# Nanobody substitutions against a TusE/DsrC/DsvC sulfur relay protein

The surface that concerns us is a mostly helical patch, with a short loop, where hydrophobic side chains lie among charged and polar ones. It belongs to a betaproteobacterial sulfur relay protein of the TusE/DsrC/DsvC family, and a nanobody covered it with all three CDR loops. However plausible they seem, the structures and binding effects here were predicted, not measured.

Here is the target: MSYTINGVEKEVDDYGYLLEPDFSEEAVQVIADACGITLTEQHRKVVDYLRTKFKEDGHTPNMRNLIKGLQEEGDLPEADSALLFDLFPDGGAAKQGCKVAGLPQPKGKGGY

And here is the starting nanobody: EVQLVESGGGLVQPGGSLRLSCAASGFRFDIYTMSWVRQAPGKGLEWVAVIFFKGEFHDYVDSVKGRFTISRDNAKKSLYLQMNSLRAEDTAVYYCARVTILFKLLRVEVDVRGQGTLVTVSS

Computed backbone of the complex, before any changes:
Amino acid sequence: MSYTINGVEKEVDDYGYLLEPDFSEEAVQVIADACGITLTEQHRKVVDYLRTKFKEDGHTPNMRNLIKGLQEEGDLPEADSALLFDLFPDGGAAKQGCKVAGLPQPKGKGGY
Amino acid sequence: EVQLVESGGGLVQPGGSLRLSCAASGFRFDIYTMSWVRQAPGKGLEWVAVIFFKGEFHDYVDSVKGRFTISRDNAKKSLYLQMNSLRAEDTAVYYCARVTILFKLLRVEVDVRGQGTLVTVSS
């Protein structure tokens, strides 16, 4: 399974996550469309925060730290668990948000 | 319609225990942060305990740490508060609440609460 992003076929794992990170804007749009998500400014803030954390740390936060970080650093003071599940309904922002952000699958329990 | 119905309150002696229950309906319980808040006679609402949607994180106001335990059962759409070593100052109406944690302000914001259950700790 793959996505076509900037004219290049990008491989995904069995759960739809890119095998290699792709930080392009087209990656976000292509994957969001495939997930049936209409991107809003709130989606964009979550995606941008996840990409920033991945670039900094090599991994992404669990749901608690994602909510905290979005409130404190990610310009989404209204972030809570219900909002993040509304924005990314297939597993929440810590999982589907990473997929749409063009990031590899979160390991362990980090997607919750 | 969103409903939260508390039960388990009553009269208990100092040092005693009570277990509060809350039945939730009308919303997807398993994605919301939940809390117990209380209101003592003549006082405002005080946050008591909070628990994340899976139970993976919970916290308490300092005055109840080590004595109270918050828990949830998402399959039963239920929230609980086990209260041990009760003191006179724990006397209050206890409310089950759906909340948002404000990490910058280190407080909870109440979205919805129930009618409450009275806990009286008295000799």
């Amino acid at each position: 399974m793959s996505y076509t992003i900037n004219g290049v076929e990008k491989e995904v794992d069995d759960y739809g996550y890119l095998l290699e990170p792709d930080f392009s804007e087209e990656a976000v749009q292509v994957i969001a469309d495939a997930c049936g998500i209409t991107l809003t400014e709130q989606h964009r803030k979550v995606v941008d925060y996840l990409r920033t954390k991945f670039k900094e740390d090599g991994h992404t936060p669990n749901m608690r730290n994602l909510i905290k970080g979005l409130q404190e650093e990610g310009d989404l003071p209204e972030a809570d668990s219900a909002l993040l599940f509304d924005l990314f309904p297939d597993g929440g922002a810590a999982k589907q948000g990473c997929k749409v952000a063009g990031l590899p699958q979160p390991k362990g329990k980090g997607g919750y | 319609e969103v409903q939260l119905v508390e039960s388990g309150g009553g009269l208990v002696q100092p040092g005693g225990s009570l277990r509060l229950s809350c039945a939730a309906s009308g919303f997807r319980f398993d994605i919301y942060t939940m809390s117990w808040v209380r209101q003592a006679p003549g006082k405002g609402l005080e946050w008591v305990a909070v628990i994340f949607f899976k139970g993976e994180f919970h916290d308490y106001v300092d005055s109840v740490k080590g004595r109270f335990t918050i828990s949830r059962d998402n399959a039963k759409k239920s929230l609980y508060l086990q209260m041990n070593s009760l003191r006179a100052e724990d006397t209050a109406v206890y409310y089950c609440a759906r909340v948002t944690i404000l990490f910058k302000l280190l407080r909870v914001e109440v979205d919805v609460r129930g009618q409450g259950t009275l806990v009286t700790v008295s000799s």

Each trial was compared with the parent, meaning the best design up to that point.

Trial 1. We begin in CDR3 with T100K/F103T, which made the nanobody far less likely to bind, by the model. In the parent, Thr100 hydrogen-bonded to target Asp80, while Phe103 lay against target Ile67 and Lys68. The variant could not be placed reliably, and this trial alone could not separate the two substitutions.

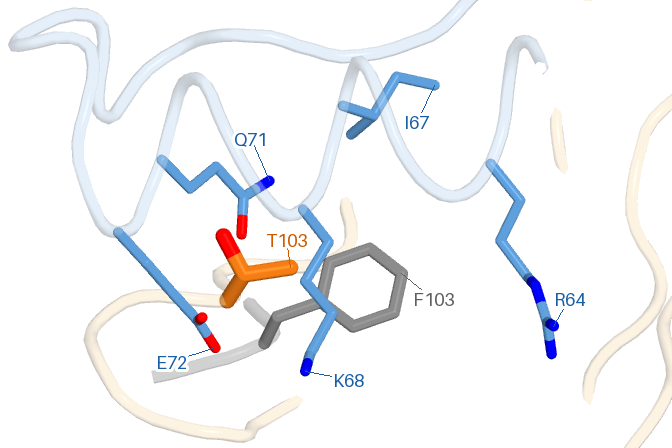
F103T overlaid on the parent's pose, with the old side chain gray, the new one orange, and target residues including Ile67 and Lys68 blue. Dashes in these pictures mark polar contacts in a single prediction; only those that persist from model to model count as bonds in the text.

Trial 2. With I31H/F53R, the predicted chance of binding fell steeply. Ile31 in CDR1 had touched target Ala82 and Phe85, and Phe53 in CDR2 had touched target Met63, Ser81 and Phe85. More polar side chains probably suited this largely hydrophobic patch poorly, though either substitution could have been responsible.

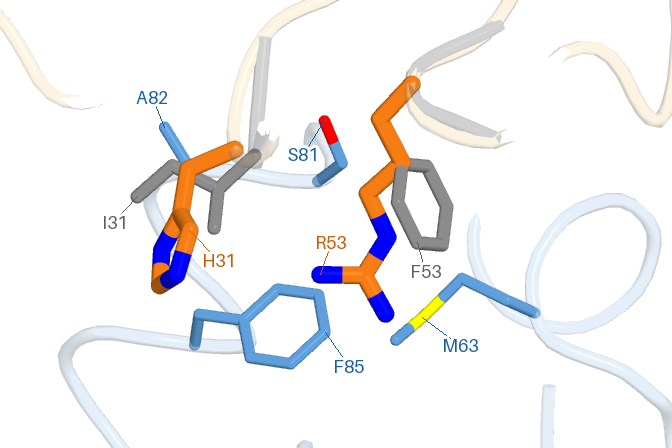
I31H/F53R overlaid on the parent's pose, near target Met63, Ser81, Ala82 and Phe85.

Trial 3. The model judged F103L much less likely to bind. Leucine is hydrophobic too, but it is smaller and lacks a flat ring, so the contact with target Ile67 and Lys68 may have depended on shape as well.

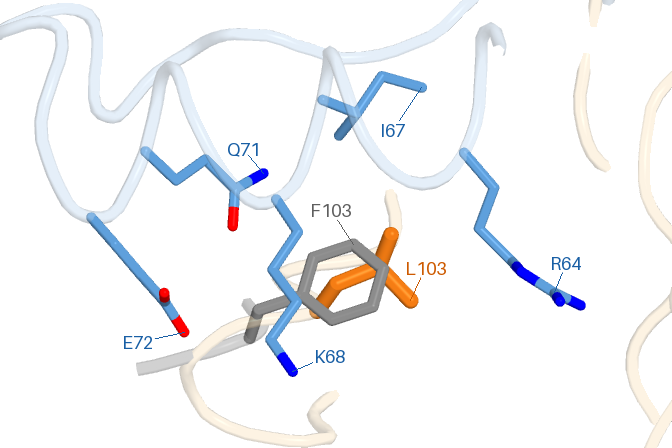
F103L beside target Ile67, Lys68 and Gln71.

Trial 4. K54Q, in CDR2, left binding far less likely in the model. Lys54 had rested against target Tyr112. Glutamine shortened the side chain and removed its charge, but with no dependable pose for the variant, the cause was unclear.

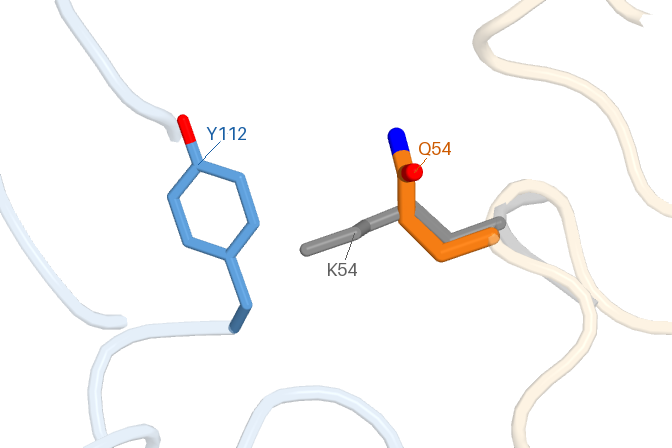
K54Q overlaid on the parent's pose, near target Tyr112.

Trial 5. Next came I31F, and a large drop in the modelled likelihood of binding. Besides its side-chain packing, Ile31 had made backbone hydrogen bonds to target Ser81 and Ala82. Where the chains approached so closely, a bulky ring may not have fitted.

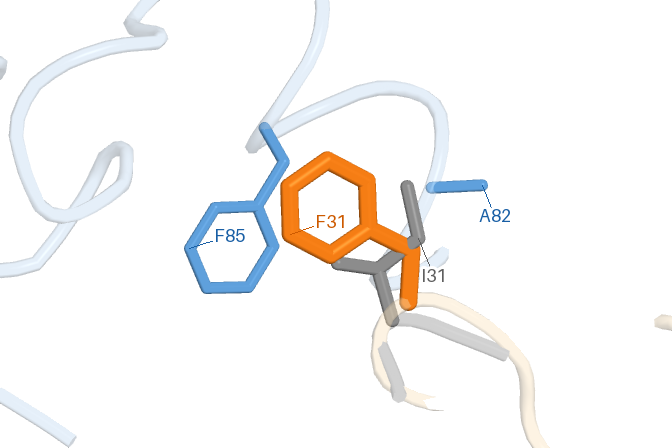
I31F overlaid on the parent's pose, near target Ala82 and Phe85.

Trial 6. The CDR1 pair I31H/Y32S was predicted to be far less likely to bind. Both original residues had leaned on target Ala82. Histidine added polarity and serine removed a ring, and either could have spoiled the fit around that small side chain.

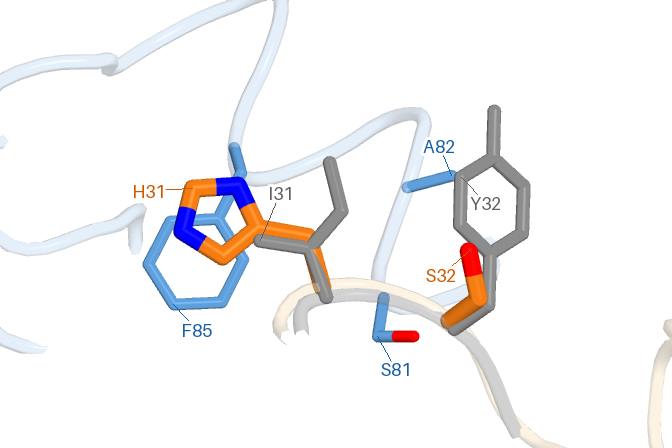
I31H/Y32S beside target Ser81, Ala82 and Phe85.

Trial 7. After F52L, the model considered binding much less likely. Phe52 in CDR2 had spanned target Arg64 and Ile67. An aromatic face can pair with both an arginine and an aliphatic neighbour, a double role that leucine probably filled poorly.

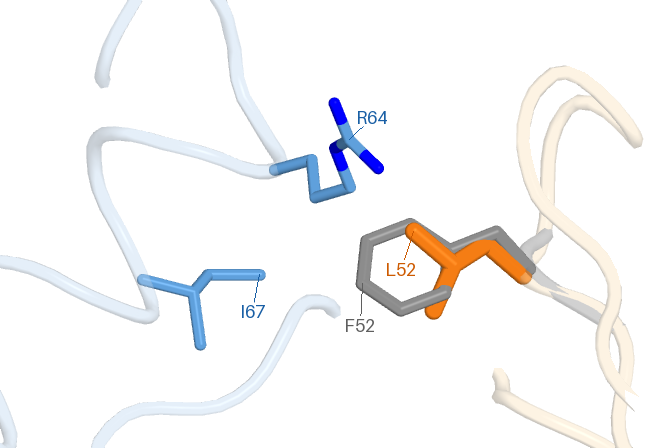
F52L overlaid on the parent's pose, near target Arg64 and Ile67.

Trial 8. Back in CDR3, F103D sharply lowered the computed chance of binding. You might expect aspartate to suit target Lys68, but the ring it replaced had also covered target Ile67. Losing that packing and bringing a charge near a hydrophobic residue may have outweighed any attraction.

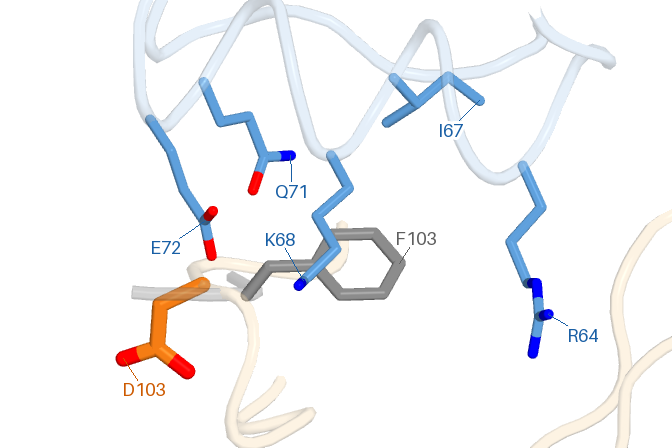
F103D overlaid on the parent's pose, near target Arg64, Ile67 and Lys68.

Trial 9. F103R gave a variant far less likely to bind, by the model. No trustworthy pose emerged. Arginine is large, but it presumably could not reproduce the phenyl ring's fit on target Ile67, and target Lys68 may have repelled it.

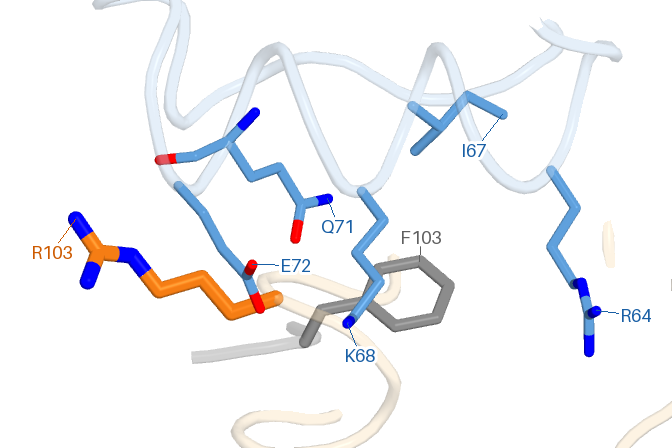
F103R overlaid on the parent's pose, near target Ile67, Lys68 and Glu72.

Trial 10. One residue along, K104Y made predicted binding much less likely. Lys104 had lain against target Glu72. Tyrosine replaced a flexible, positive side chain with a rigid, neutral one, so either lost attraction or added bulk could have mattered.

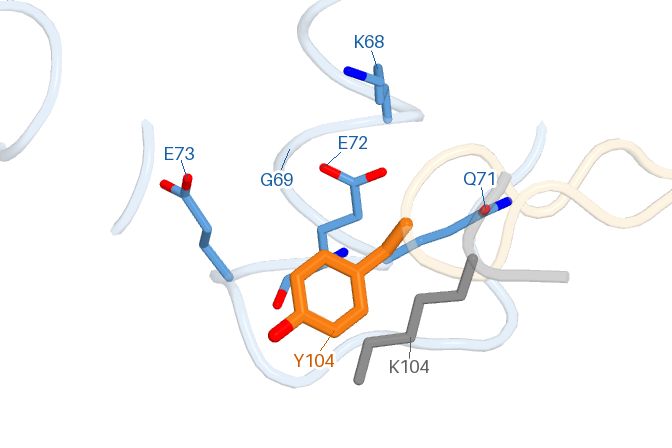
K104Y overlaid on the parent's pose, near target Lys68, Glu72 and Glu73.

Trial 11. For T100W/F103Y, the model put the chance of binding far below the parent's. Tryptophan introduced a large ring where threonine had bonded to target Asp80, and tyrosine added a hydroxyl to the ring that had met target Ile67. Their separate effects remained unknown.

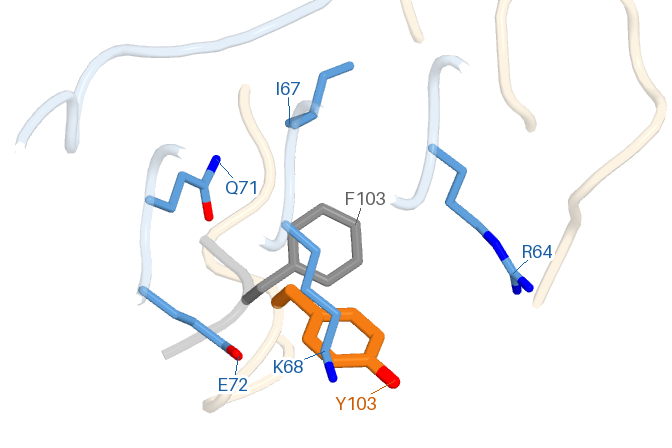
F103Y overlaid on the parent's pose, near target Ile67, Lys68 and Gln71.

Trial 12. T100K alone was more likely to bind, by the model, and became the parent. Threonine's hydrogen bond to target Asp80 gave way to lysine lying against the same residue, plausibly helped by their opposite charges. This also pointed to F103T as the damaging substitution in trial 1.

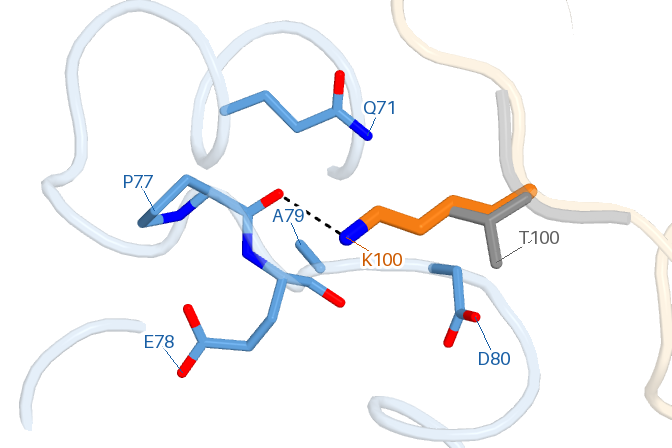
T100K beside target Glu78, Ala79 and Asp80.

Trial 13. F57Q, in CDR2, greatly reduced the predicted likelihood of binding. Phe57 had rested on target Arg64, and the variant had no reliable placement. Glutamine offers hydrogen bonds, but that arginine seemed to prefer an aromatic face.

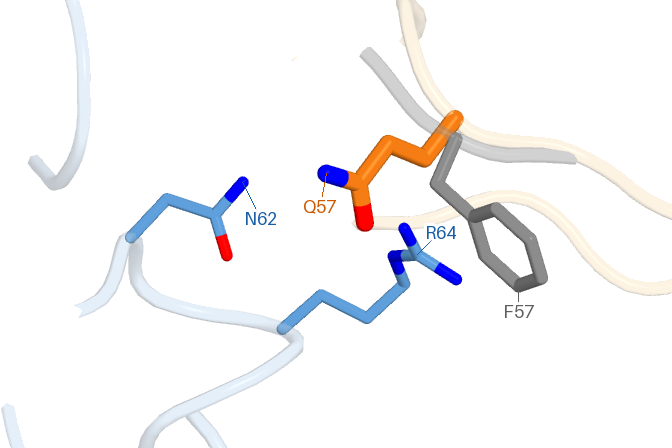
F57Q overlaid on the parent's pose, near target Asn62 and Arg64.

Trial 14. With F57W, binding was about as likely as before in the model, so the parent stayed. Tryptophan preserved the contact with target Arg64, consistent with either ring serving there. Binder Phe52 also picked up a contact with target Met63, without an evident net benefit.

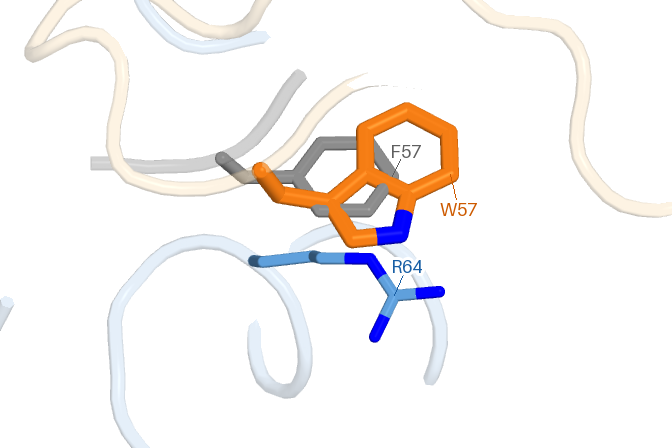
F57W beside target Arg64.

Trial 15. K54D raised the modelled chance of binding and was carried forward. Unlike lysine, which had touched target Tyr112, aspartate had no lasting partner on the target, while binder Phe52 gained a contact with target Met63. A negative charge may have suited a loop facing target Arg64, but the contacts did not explain why aspartate helped when glutamine, on an earlier parent, hurt.

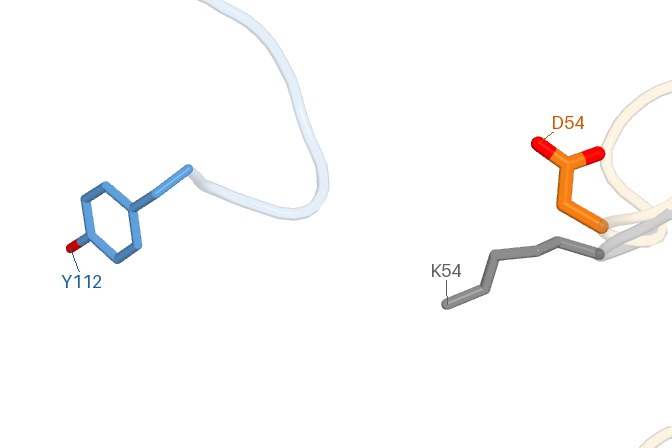
K54D with target Tyr112.

Trial 16. The model found T33D/F57W more likely to bind, making it the new parent. In CDR1, Thr33 had only grazed target Ser81, whereas Asp33 hydrogen-bonded to it, and the bond from the binder's Ile31 backbone to that serine disappeared. Trp57 maintained the packing against target Arg64. Since F57W alone had changed little, Asp33 was the likelier contributor, although that comparison involved a different parent.

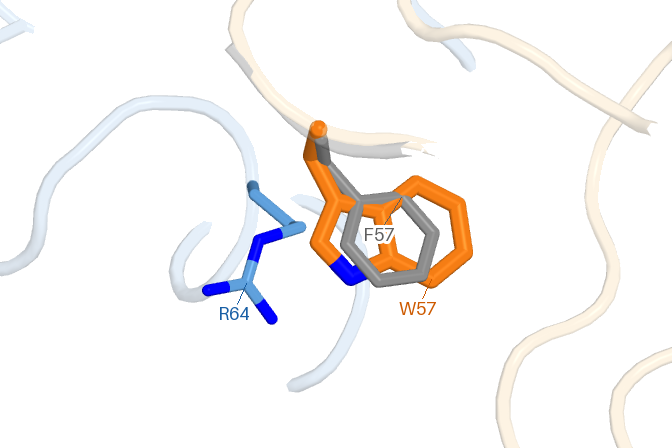
F57W with target Arg64.

Trial 17. K100Y made binding far less likely, by the model, and was not kept. Lys100 by now touched both Glu78 and Asp80 of the target, but tyrosine reached only Asp80. The nanobody shifted, and its Ile31 lost the backbone-to-backbone hydrogen bond with target Ala82. A bulky, neutral ring at this acidic loop apparently disturbed the wider interface.

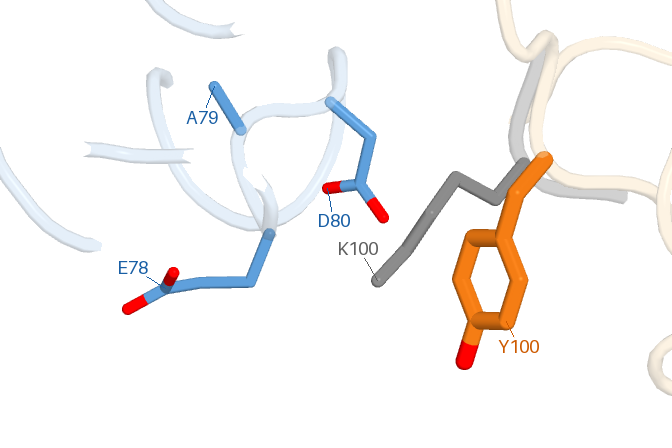
K100Y beside target Glu78, Ala79 and Asp80.

The best design overall came from trial 16 and carried T33D/K54D/F57W/T100K. By the model, it was far more likely to bind than the starting nanobody.

Here is its sequence: EVQLVESGGGLVQPGGSLRLSCAASGFRFDIYDMSWVRQAPGKGLEWVAVIFFDGEWHDYVDSVKGRFTISRDNAKKSLYLQMNSLRAEDTAVYYCARVKILFKLLRVEVDVRGQGTLVTVSS

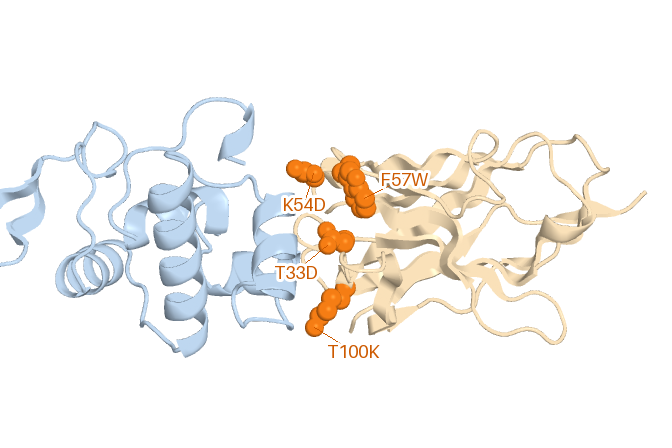
The whole final complex, with the target pale blue, the binder pale orange, and side chains that differ from the start as orange spheres.

So what does this target want from a binder? The predictions favored aromatic side chains against its helices: Phe52 on target Met63, Arg64 and Ile67, Phe103 on target Arg64, Ile67 and Lys68, and phenylalanine or tryptophan at position 57 on target Arg64. Binder Phe53 covered target Met63, Ser81 and Phe85, although it was never changed alone.

Around those rings, they favored lysine at binder position 100 facing the acidic loop, aspartate at 54 despite its lack of a steady contact, and probably aspartate at 33 for target Ser81. Backbone hydrogen bonds completed the interface, from binder Ile31 to target Ala82, where binder Tyr32 also packed, and from binder Ile101 and Phe103 to target Gln71.

The predictions argued against giving up the binder's rings at 52, 57 or 103, even for leucine at 52 or 103. They also disfavored glutamine at 54, phenylalanine at 31, and tyrosine at 100 or 104, so aromatic side chains suited only particular places on this surface.